# Tuning a minibinder against a plasmid stabilization protein

The surface this binder covers is a patch of leucines and isoleucines, spread over a loop and neighboring strands and bordered by polar and charged side chains. It belongs to a plasmid stabilization protein from Campylobacterota, and the binder is a helical miniprotein of 87 residues. Every structure and every effect on binding here comes from computational prediction, with nothing measured.

Target sequence: MYSIKYTELAKQDLFELFEKIAQDKPTVAVEYINKLEKHIELLEENPLLGIECKNKNIKKDCRILIYEYYLLFYKFKNNEVLIIRVINSKVNYKKQL

Starting binder: NEELEELKKEFYELLDEMSDETVAEVAKEIFEEFGIENVDVDALVKHAKVQAQAIIFLVDDGDYSEEEIEAMKKLVEIAKEVAKRRQ

Predicted starting complex, target first:
């Protein structure tokens, strides 16, 4: 099983997502972050679950796991999954990478 | 673009009616069609709905181009063919 780690940018991405929802509905924000983190936990057993970034013409050595409109950019090595970014698919996410 | 969104809805509806094993077969054939490598076969069955989201993401760049519409039509065709074979 792989351990899950987050970059500082990924932590900031999650915090901003939480704050955006929590402005109006704090309970909904908690539930959504919990669901997103549960989805990320699928990578503990299945790190190949996401598609390779090259399949979206992104030249970085990474993979993408999709949850609703959010893209979870990650890589894995030595029994560790590193979550790089959490970005909304409807924005220009390629510029944020 | 209403045509692209209707095709996505049709694709999701087709996959919703399928067993996890059938969805995995659809995903495998689509990945082969698009040259997608390094796919975890066991994960395809176990997480079939995740693969459906990934498949839509593969073809949808948000441009609403004719190429995206044709690619989405191809996805629907593959899903229908796999479903037919497994009946």
């Amino acid at each position: 099983m792989y351990s899950i780690k987050y970059t500082e940018l990924a932590k900031q991405d999650l915090f901003e997502l939480f704050e955006k929802i929590a402005q109006d509905k704090p309970t909904v924000a908690v539930e959504y972050i919990n669901k997103l983190e549960k989805h990320i936990e699928l990578l503990e057993e299945n790190p190949l679950l996401g598609i390779e970034c090259k399949n979206k013409n992104i030249k970085k050595d990474c993979r993408i796991l999709i949850y609703e409109y959010y893209l979870l950019f990650y890589k894995f090595k030595n029994n560790e999954v590193l979550i790089i970014r959490v970005i909304n698919s409807k924005v220009n996410y390629k510029k944020q990478l | 673009n209403e045509e692209l969104e209707e095709l996505k809805k049709e694709f999701y509806e087709l996959l919703d009616e399928m067993s996890d094993e059938t969805v995995a077969e659809v995903a495998k054939e689509i990945f082969e069609e698009f040259g997608i490598e390094n796919v975890d076969v066991d994960a395809l069955v176990k997480h079939a709905k995740v693969q459906a989201q990934a498949i839509i993401f593969l073809v949808d760049d948000g441009d609403y181009s004719e190429e995206e519409i044709e690619a989405m039509k191809k996805l629907v065709e593959i899903a229908k063919e796999v479903a037919k074979r497994r009946q």

At the start, the binder's third helix lies across the patch, with H47 and V50 against target L49 and F57 nestled among target I51, K56, I64, I66, L71 and Y93. The loop before that helix reaches target N46, E52, N55 and R63. Each step makes one or more replacements in the template, meaning the best design so far.

## Step 1: A43K

It seems from the prediction that the A43K variant binds far less strongly than the template. Binder A43 sits in the loop and rests against target N46; with lysine there, the model cannot place the binder reliably. A long, charged side chain may not fit where a methyl group does. Alanine stays.

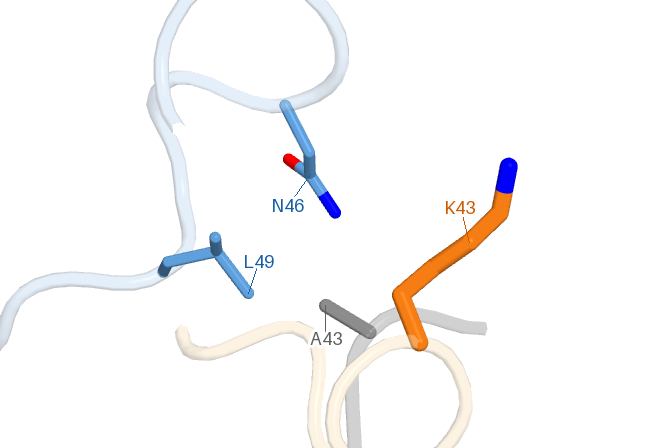
A43K near target N46 and L49, with the old side chain gray, the new one orange and target residues blue. These views use one predicted model apiece and draw its polar contacts as dashes; some don't hold up in repeat predictions, and the text doesn't count them.

## Step 2: V50A/Q53N/F57W

The model says V50A/Q53N/F57W greatly weakens the interface. In the template's third helix, V50 touches target L49, Q53 hydrogen bonds to the backbone of target E68, and F57 fills its pocket. Two side chains shorten while the third grows, and no dependable pose emerges to show which matters. None is kept.

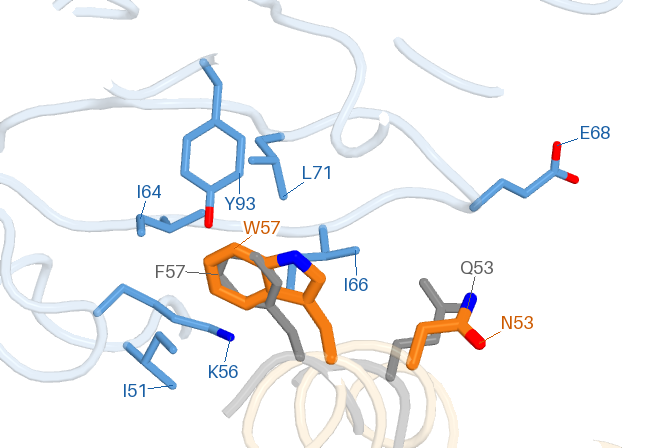
F57W and Q53N with target I51, K56, I64, I66, E68, L71 and Y93.

## Step 3: D40H/K46H/F57G

With the template as the baseline, D40H/K46H/F57G sharply lowers predicted affinity, and the binder's position becomes uncertain. Glycine removes the ring at 57 and tends to destabilize helices, making it the natural suspect. But binder K46 also gives up the side chain that pairs with target E45, and loop residue D40 changes beside target N46 and L48, so the blame cannot be assigned.

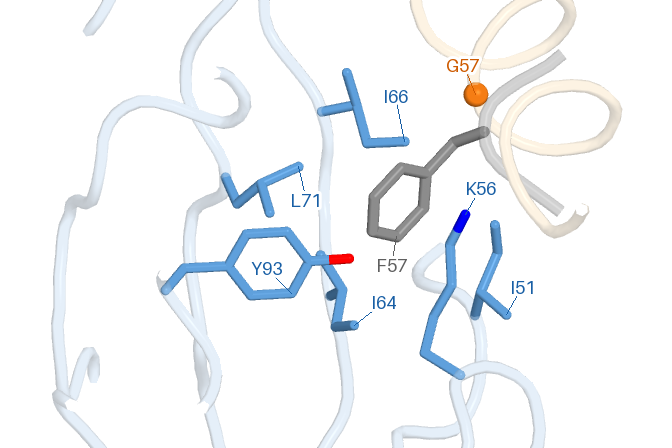
F57G amid target I51, K56, I64, I66, L71 and Y93.

## Step 4: H47N/Q51Y/D60L

Introducing H47N/Q51Y/D60L greatly decreases computed affinity. Binder H47 originally leans on target L42 and L49 and hydrogen bonds to N46, while binder Q51 grazes target L49 and D60 bonds through its backbone to target K56. Lost packing at 47 or crowding at 51 could be responsible, but the variant's pose is too uncertain to tell. The starting design remains the template.

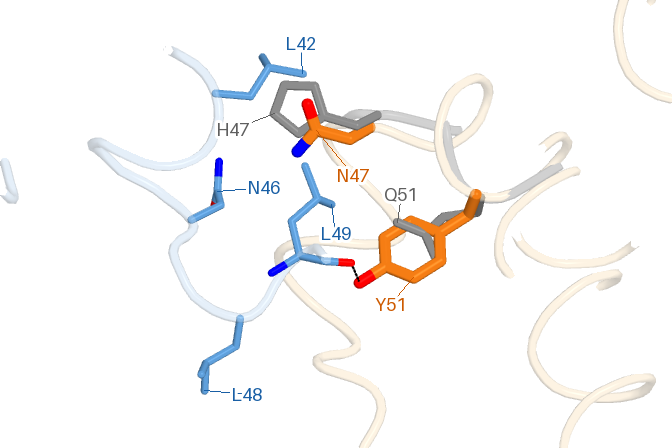
H47N and Q51Y beside target L42, N46, L48 and L49.

## Step 5: D20F/K46E/A54L

The D20F/K46E/A54L variant seems, in the model, to bind more strongly than the template. Binder A54, in the third helix, hardly reaches target I51 and I66, whereas leucine packs against both. Filling that hydrophobic gap is the likeliest explanation, though it is not tested alone. K46E gives up the salt bridge to target E45, and binder position 20 makes no lasting contact either way. All three enter the template.

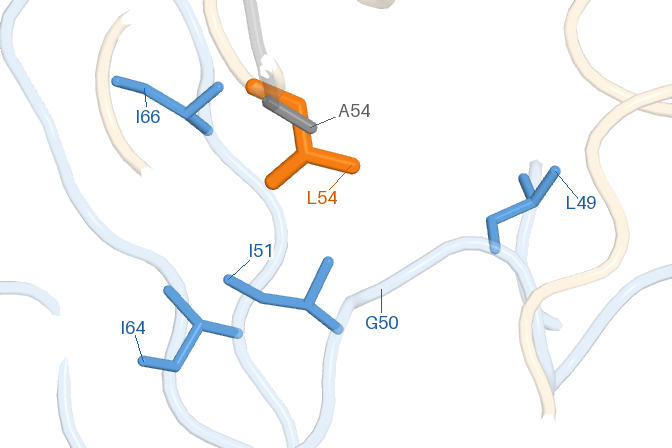
A54L with target L49, G50, I51, I64 and I66.

## Step 6: F31Y

According to the model, F31Y strengthens the interface. Binder F31, in the second helix, has no steady contact with the target, while tyrosine just brushes target I51. The added hydroxyl extends the ring's reach, although so light a touch hardly explains the gain. Y31 is carried forward.

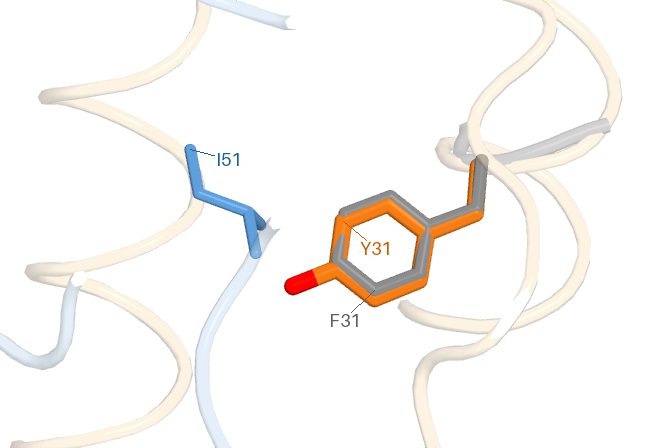
F31Y next to target I51.

## Step 7: H47F

Measured against the template's prediction, H47F lowers affinity. Both rings pack against target L42, and binder Y31 even settles more closely onto target I51. Phenylalanine gives up histidine's polar nitrogens without finding another partner, but the contacts do not really account for the drop. The template keeps histidine.

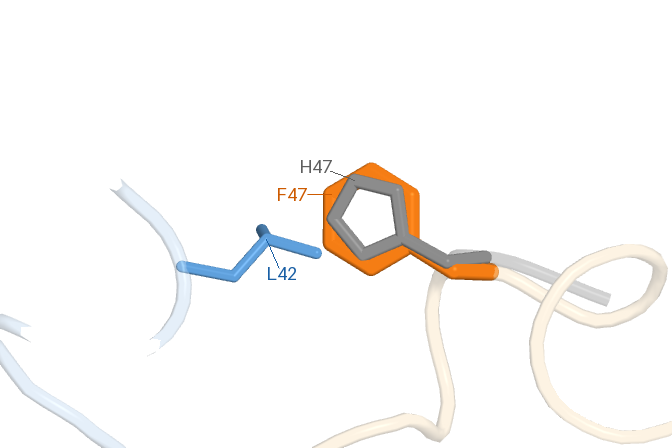
H47F beside target L42.

## Step 8: N38T/L54Q/L58M

Introducing N38T/L54Q/L58M causes a large fall in predicted affinity. Binder Q54 hydrogen bonds to the backbone of target L49 and I66 but loses leucine's packing on I51. Binder T38 and M58 make only glancing contacts, in place of backbone hydrogen bonds to target R63 and K56, respectively.

The binder's loop also shifts: V39 moves from target I51 to L48, and D40 loses its backbone bond to target L48. The new polar contacts apparently cannot repay these losses, and the set is dropped.

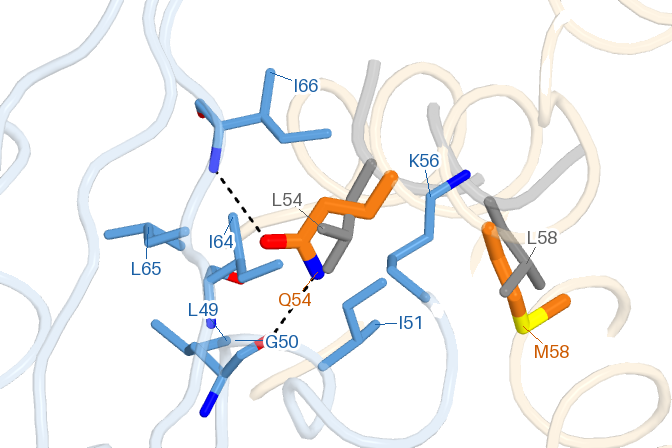
L54Q and L58M with target L49, G50, I51, K56, I64, L65 and I66.

## Step 9: F57W

It appears that the F57W variant binds less strongly than the template in the model. Tryptophan touches the same target residues as phenylalanine and keeps the backbone hydrogen bond to target K56, so the contacts alone do not explain the loss. The larger ring may simply fit the pocket less comfortably. F57 stays.

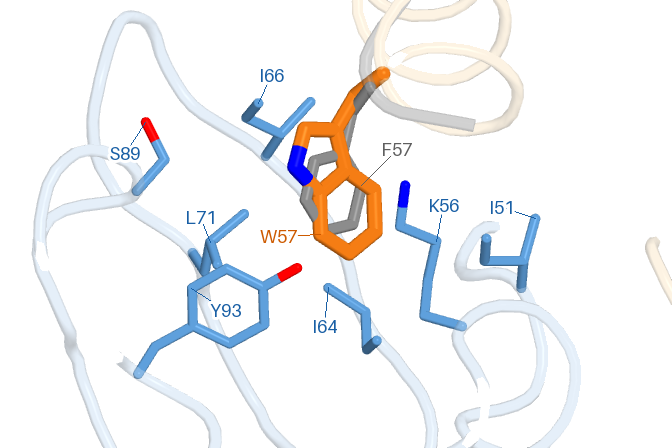
F57W among target I51, K56, I64, I66, L71, S89 and Y93.

## Step 10: V45P/H47F/D60V

The model says V45P/H47F/D60V leaves the interface about as strong as before. Binder F47 now reaches target N46 and L49 as well as L42. Elsewhere, binder V50 gains target L49 and binder D61 hydrogen bonds to target Y93. Position 45 stays off the target, and position 60 only skims target K56 with either side chain. The extra contacts bring no clear benefit, so the template is unchanged.

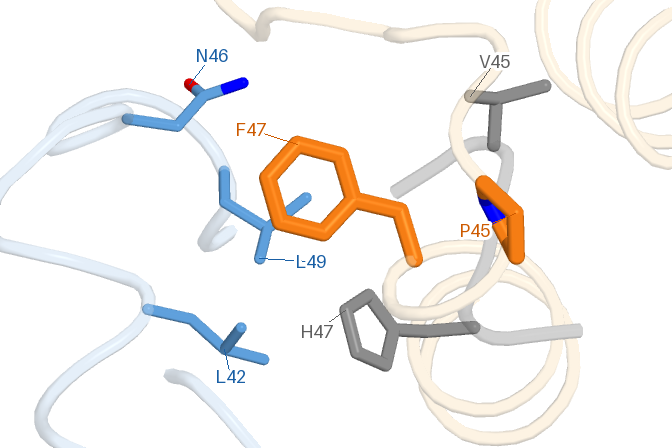
H47F and V45P with target L42, N46 and L49.

## Step 11: V45P/H47F

With the template as the baseline, V45P/H47F raises predicted affinity. Where histidine touches only target L42, binder F47 spreads across L42, L49 and L65. Binder Y31 and E46 gain packing on target I51 and L42, respectively, while binder A43 leaves target N46 and binder D61 loses its salt bridge to target K56.

Since H47F alone does worse, the proline makes a difference without touching the target. It sits near the start of the third helix, where its rigid backbone may help position the ring. Comparison with step 10 also favors aspartate over valine at binder position 60, perhaps because target K56 is positively charged. Both replacements join the template.

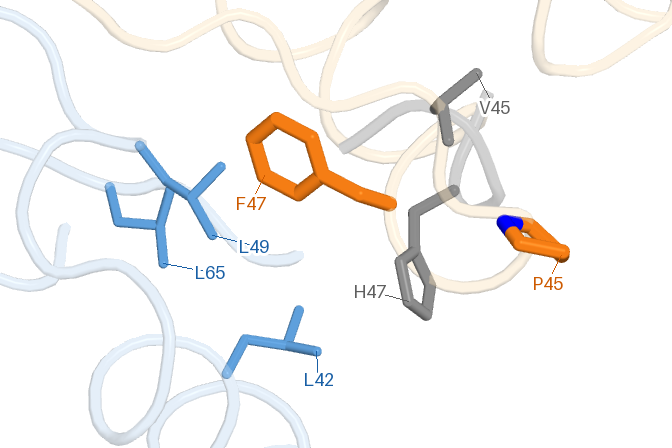
H47F and V45P with target L42, L49 and L65.

## Step 12: P45V/L54K/L58A

Introducing P45V/L54K/L58A strongly decreases expected affinity and leaves no reliable pose. It removes the proline, puts a charge where binder L54 meets target I51 and I66, and trims binder L58, which lightly touches target I51, N55 and K56. Burying lysine between isoleucines is probably costly, though the other replacements may contribute. All are discarded.

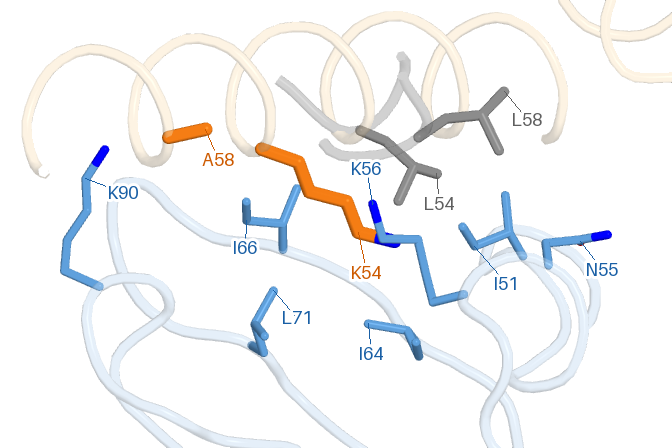
L54K and L58A, laid onto the earlier design's pose, with target I51, N55, K56, I64, I66, L71 and K90.

## Step 13: N38L/V39Y/F47L

The prediction suggests that the N38L/V39Y/F47L variant binds far less strongly than the template. In the binder's loop, N38 makes a backbone hydrogen bond to target R63 and V39 packs on target I51. A bulky tyrosine might push this loop away, while leucine at 47 offers less surface than phenylalanine. With no trustworthy pose, these remain guesses, and the template stands.

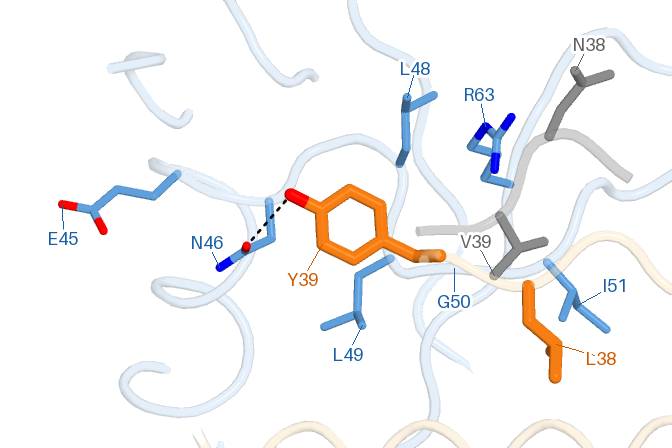
V39Y and N38L near target E45, N46, L48, L49, G50, I51 and R63.

## Step 14: F47E

The model finds that F47E leaves the interface about equally strong. Glutamate loses the ring's contacts with target L42 and L65, but still packs on L49 and both touches and hydrogen bonds to N46. Binder D40 adds a backbone bond to target N46, and binder D61 regains its salt bridge to target K56. Position 47 seems to straddle the patch's edge, where polar contacts can substitute for hydrophobic ones. With no gain, F47 stays.

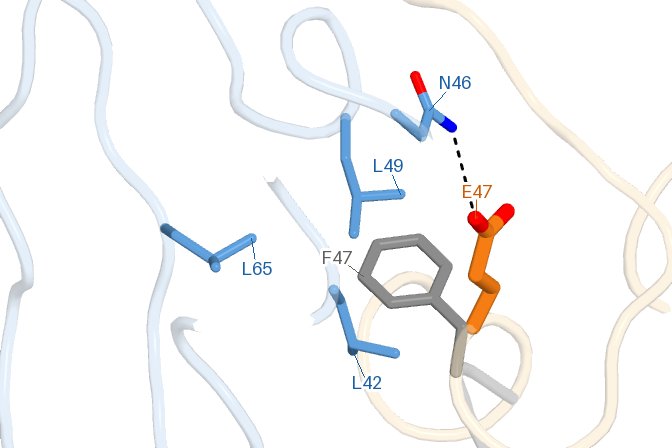
F47E with target L42, N46, L49 and L65.

## Step 15: I36M/A48H/V50I

Relative to the template, I36M/A48H/V50I lowers computed affinity by a wide margin. Binder I36 normally rests on target N55 and V50 on target H39, while A48 has no steady target contact. Extra bulk could crowd the interface at 50 or disturb the binder's own packing at 48, but the model finds no convincing placement. None is retained.

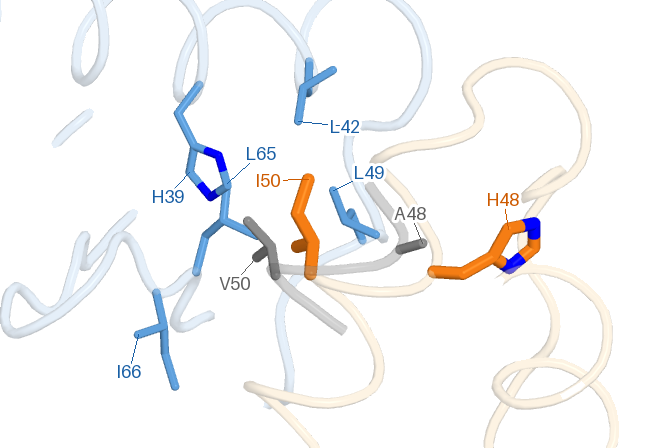
V50I and A48H with target H39, L42, L49, L65 and I66.

## Step 16: V39H/F47D/V50I

Introducing V39H/F47D/V50I greatly reduces predicted affinity, again without a settled pose. Histidine brings polarity to where binder V39 meets target I51, and isoleucine enlarges the side chain facing target H39. Aspartate at 47 is shorter than the tolerated glutamate and may not reach the same partners. The three effects cannot be separated, and the template holds.

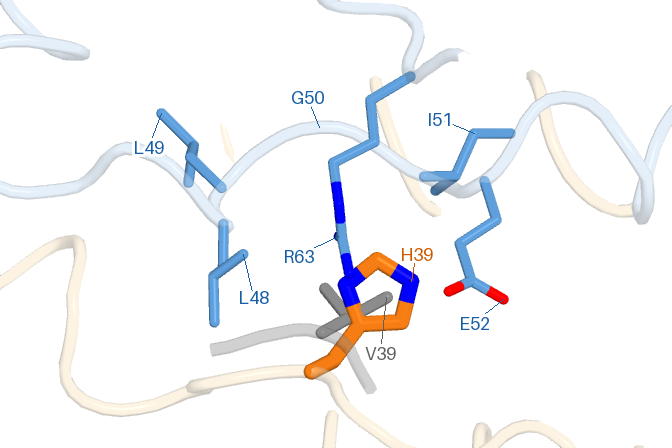
V39H near target L48, L49, G50, I51, E52 and R63.

## Step 17: I36S/N38D/F47I

The I36S/N38D/F47I variant looks far weaker than the template in the model, which cannot position it with confidence. Serine removes most of the side chain resting on target N55, aspartate adds a charge near target R63, and isoleucine replaces the ring covering target L42, L49 and L65. Any attraction to the arginine is apparently not enough to rescue the combination, which is set aside.

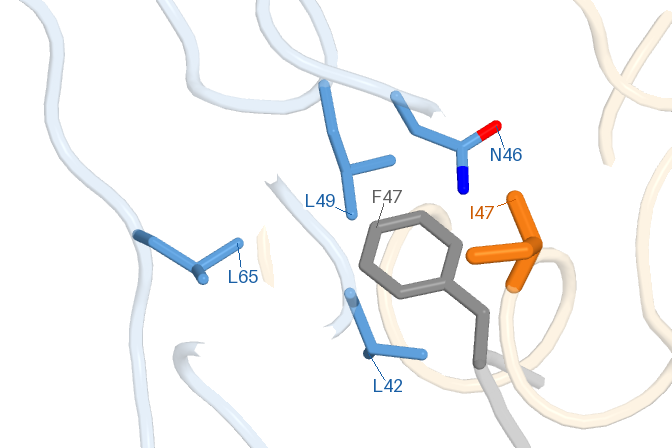
F47I with target L42, N46, L49 and L65.

## Step 18: V50I/L58Q

The model says V50I/L58Q severely weakens the interface, leaving the pose unresolved. Binder V50 packs against target H39, whereas binder L58 only skirts target I51, N55 and K56. This is another large loss involving V50I, hinting that there is little spare room there, though it is never tried alone. Neither replacement is kept.

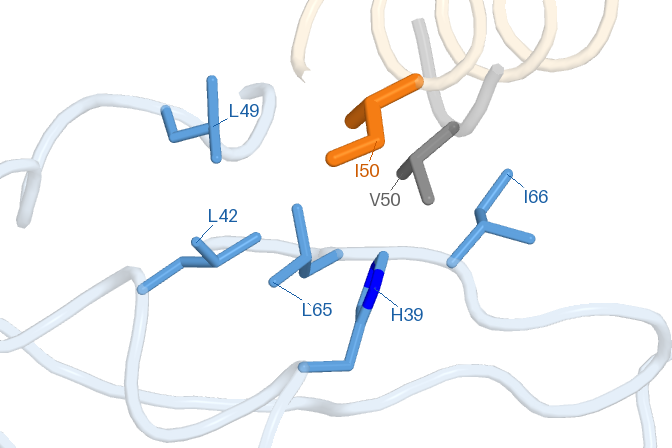
V50I with target H39, L42, L49, L65 and I66.

## Step 19: Y31M/V50Q

With the template as the baseline, Y31M/V50Q markedly lowers predicted affinity. Binder M31 loses tyrosine's packing on target I51. Binder Q50 keeps target H39 and adds L65, and binder D61 recovers its salt bridge to target K56. The lost ring, or a polar amide pressed against leucine, may outweigh those additions. The template is unchanged.

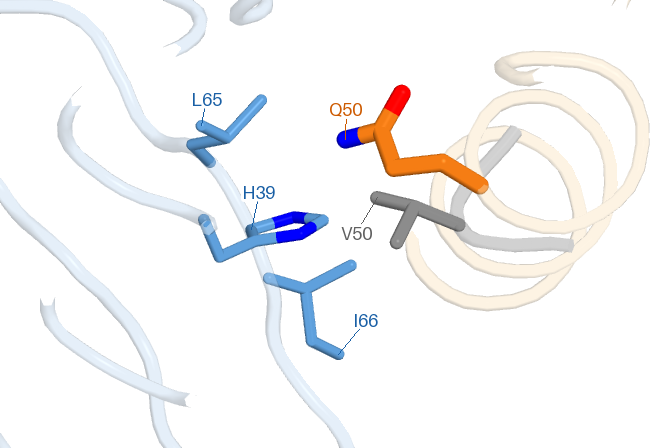
V50Q beside target H39, L65 and I66.

## The final design: D20F/F31Y/V45P/K46E/H47F/A54L

The best design is the template from step 11. It is predicted to bind far more strongly than the starting binder, with a confidently modelled interface.

Final binder: NEELEELKKEFYELLDEMSFETVAEVAKEIYEEFGIENVDVDALPEFAKVQAQLIIFLVDDGDYSEEEIEAMKKLVEIAKEVAKRRQ

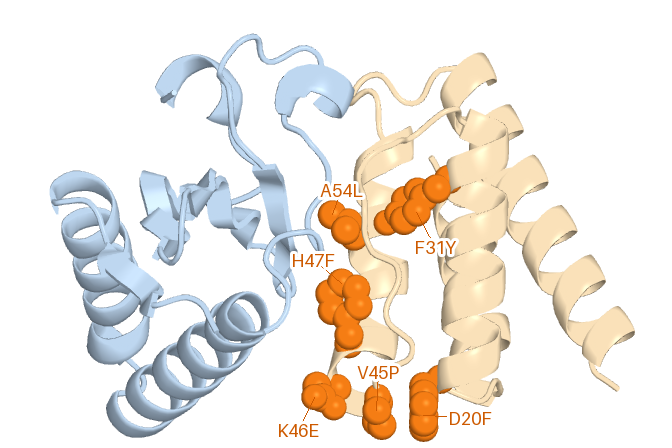
The final complex, with the target pale blue, the binder pale orange and side chains that differ from the start as orange spheres.

## What this target wants

The predictions favor hydrophobic side chains of the right size along the binder's third helix. F57 occupies the pocket formed by target I51, K56, I64, I66, L71 and Y93, where phenylalanine beats tryptophan. Binder L54 covers target I51 and I66, and binder Y31 and V39 also close in on I51. Valine is the safest choice at binder position 50, facing target H39, although every alternative comes with other replacements.

Binder position 47 is more adaptable. With proline at 45, phenylalanine against target L42, L49 and L65 does about as well as glutamate bonding to target N46. With valine at 45, histidine is favored over phenylalanine.

Around the rim, the favored design uses polar contacts: binder N38 to target R63, D40 to target N46 and L48, D42 to target N46, Q53 to the backbone of target E68, and D60 to target K56. Binder I36 rests on target N55.

The predictions argue against lysine at binder position 43, tryptophan at 57 and valine at 60. More tentatively, because the evidence comes from combinations, they disfavor polar or charged side chains at 54, bulky ones at 39 and 50, and losing the ring at 31 or 57.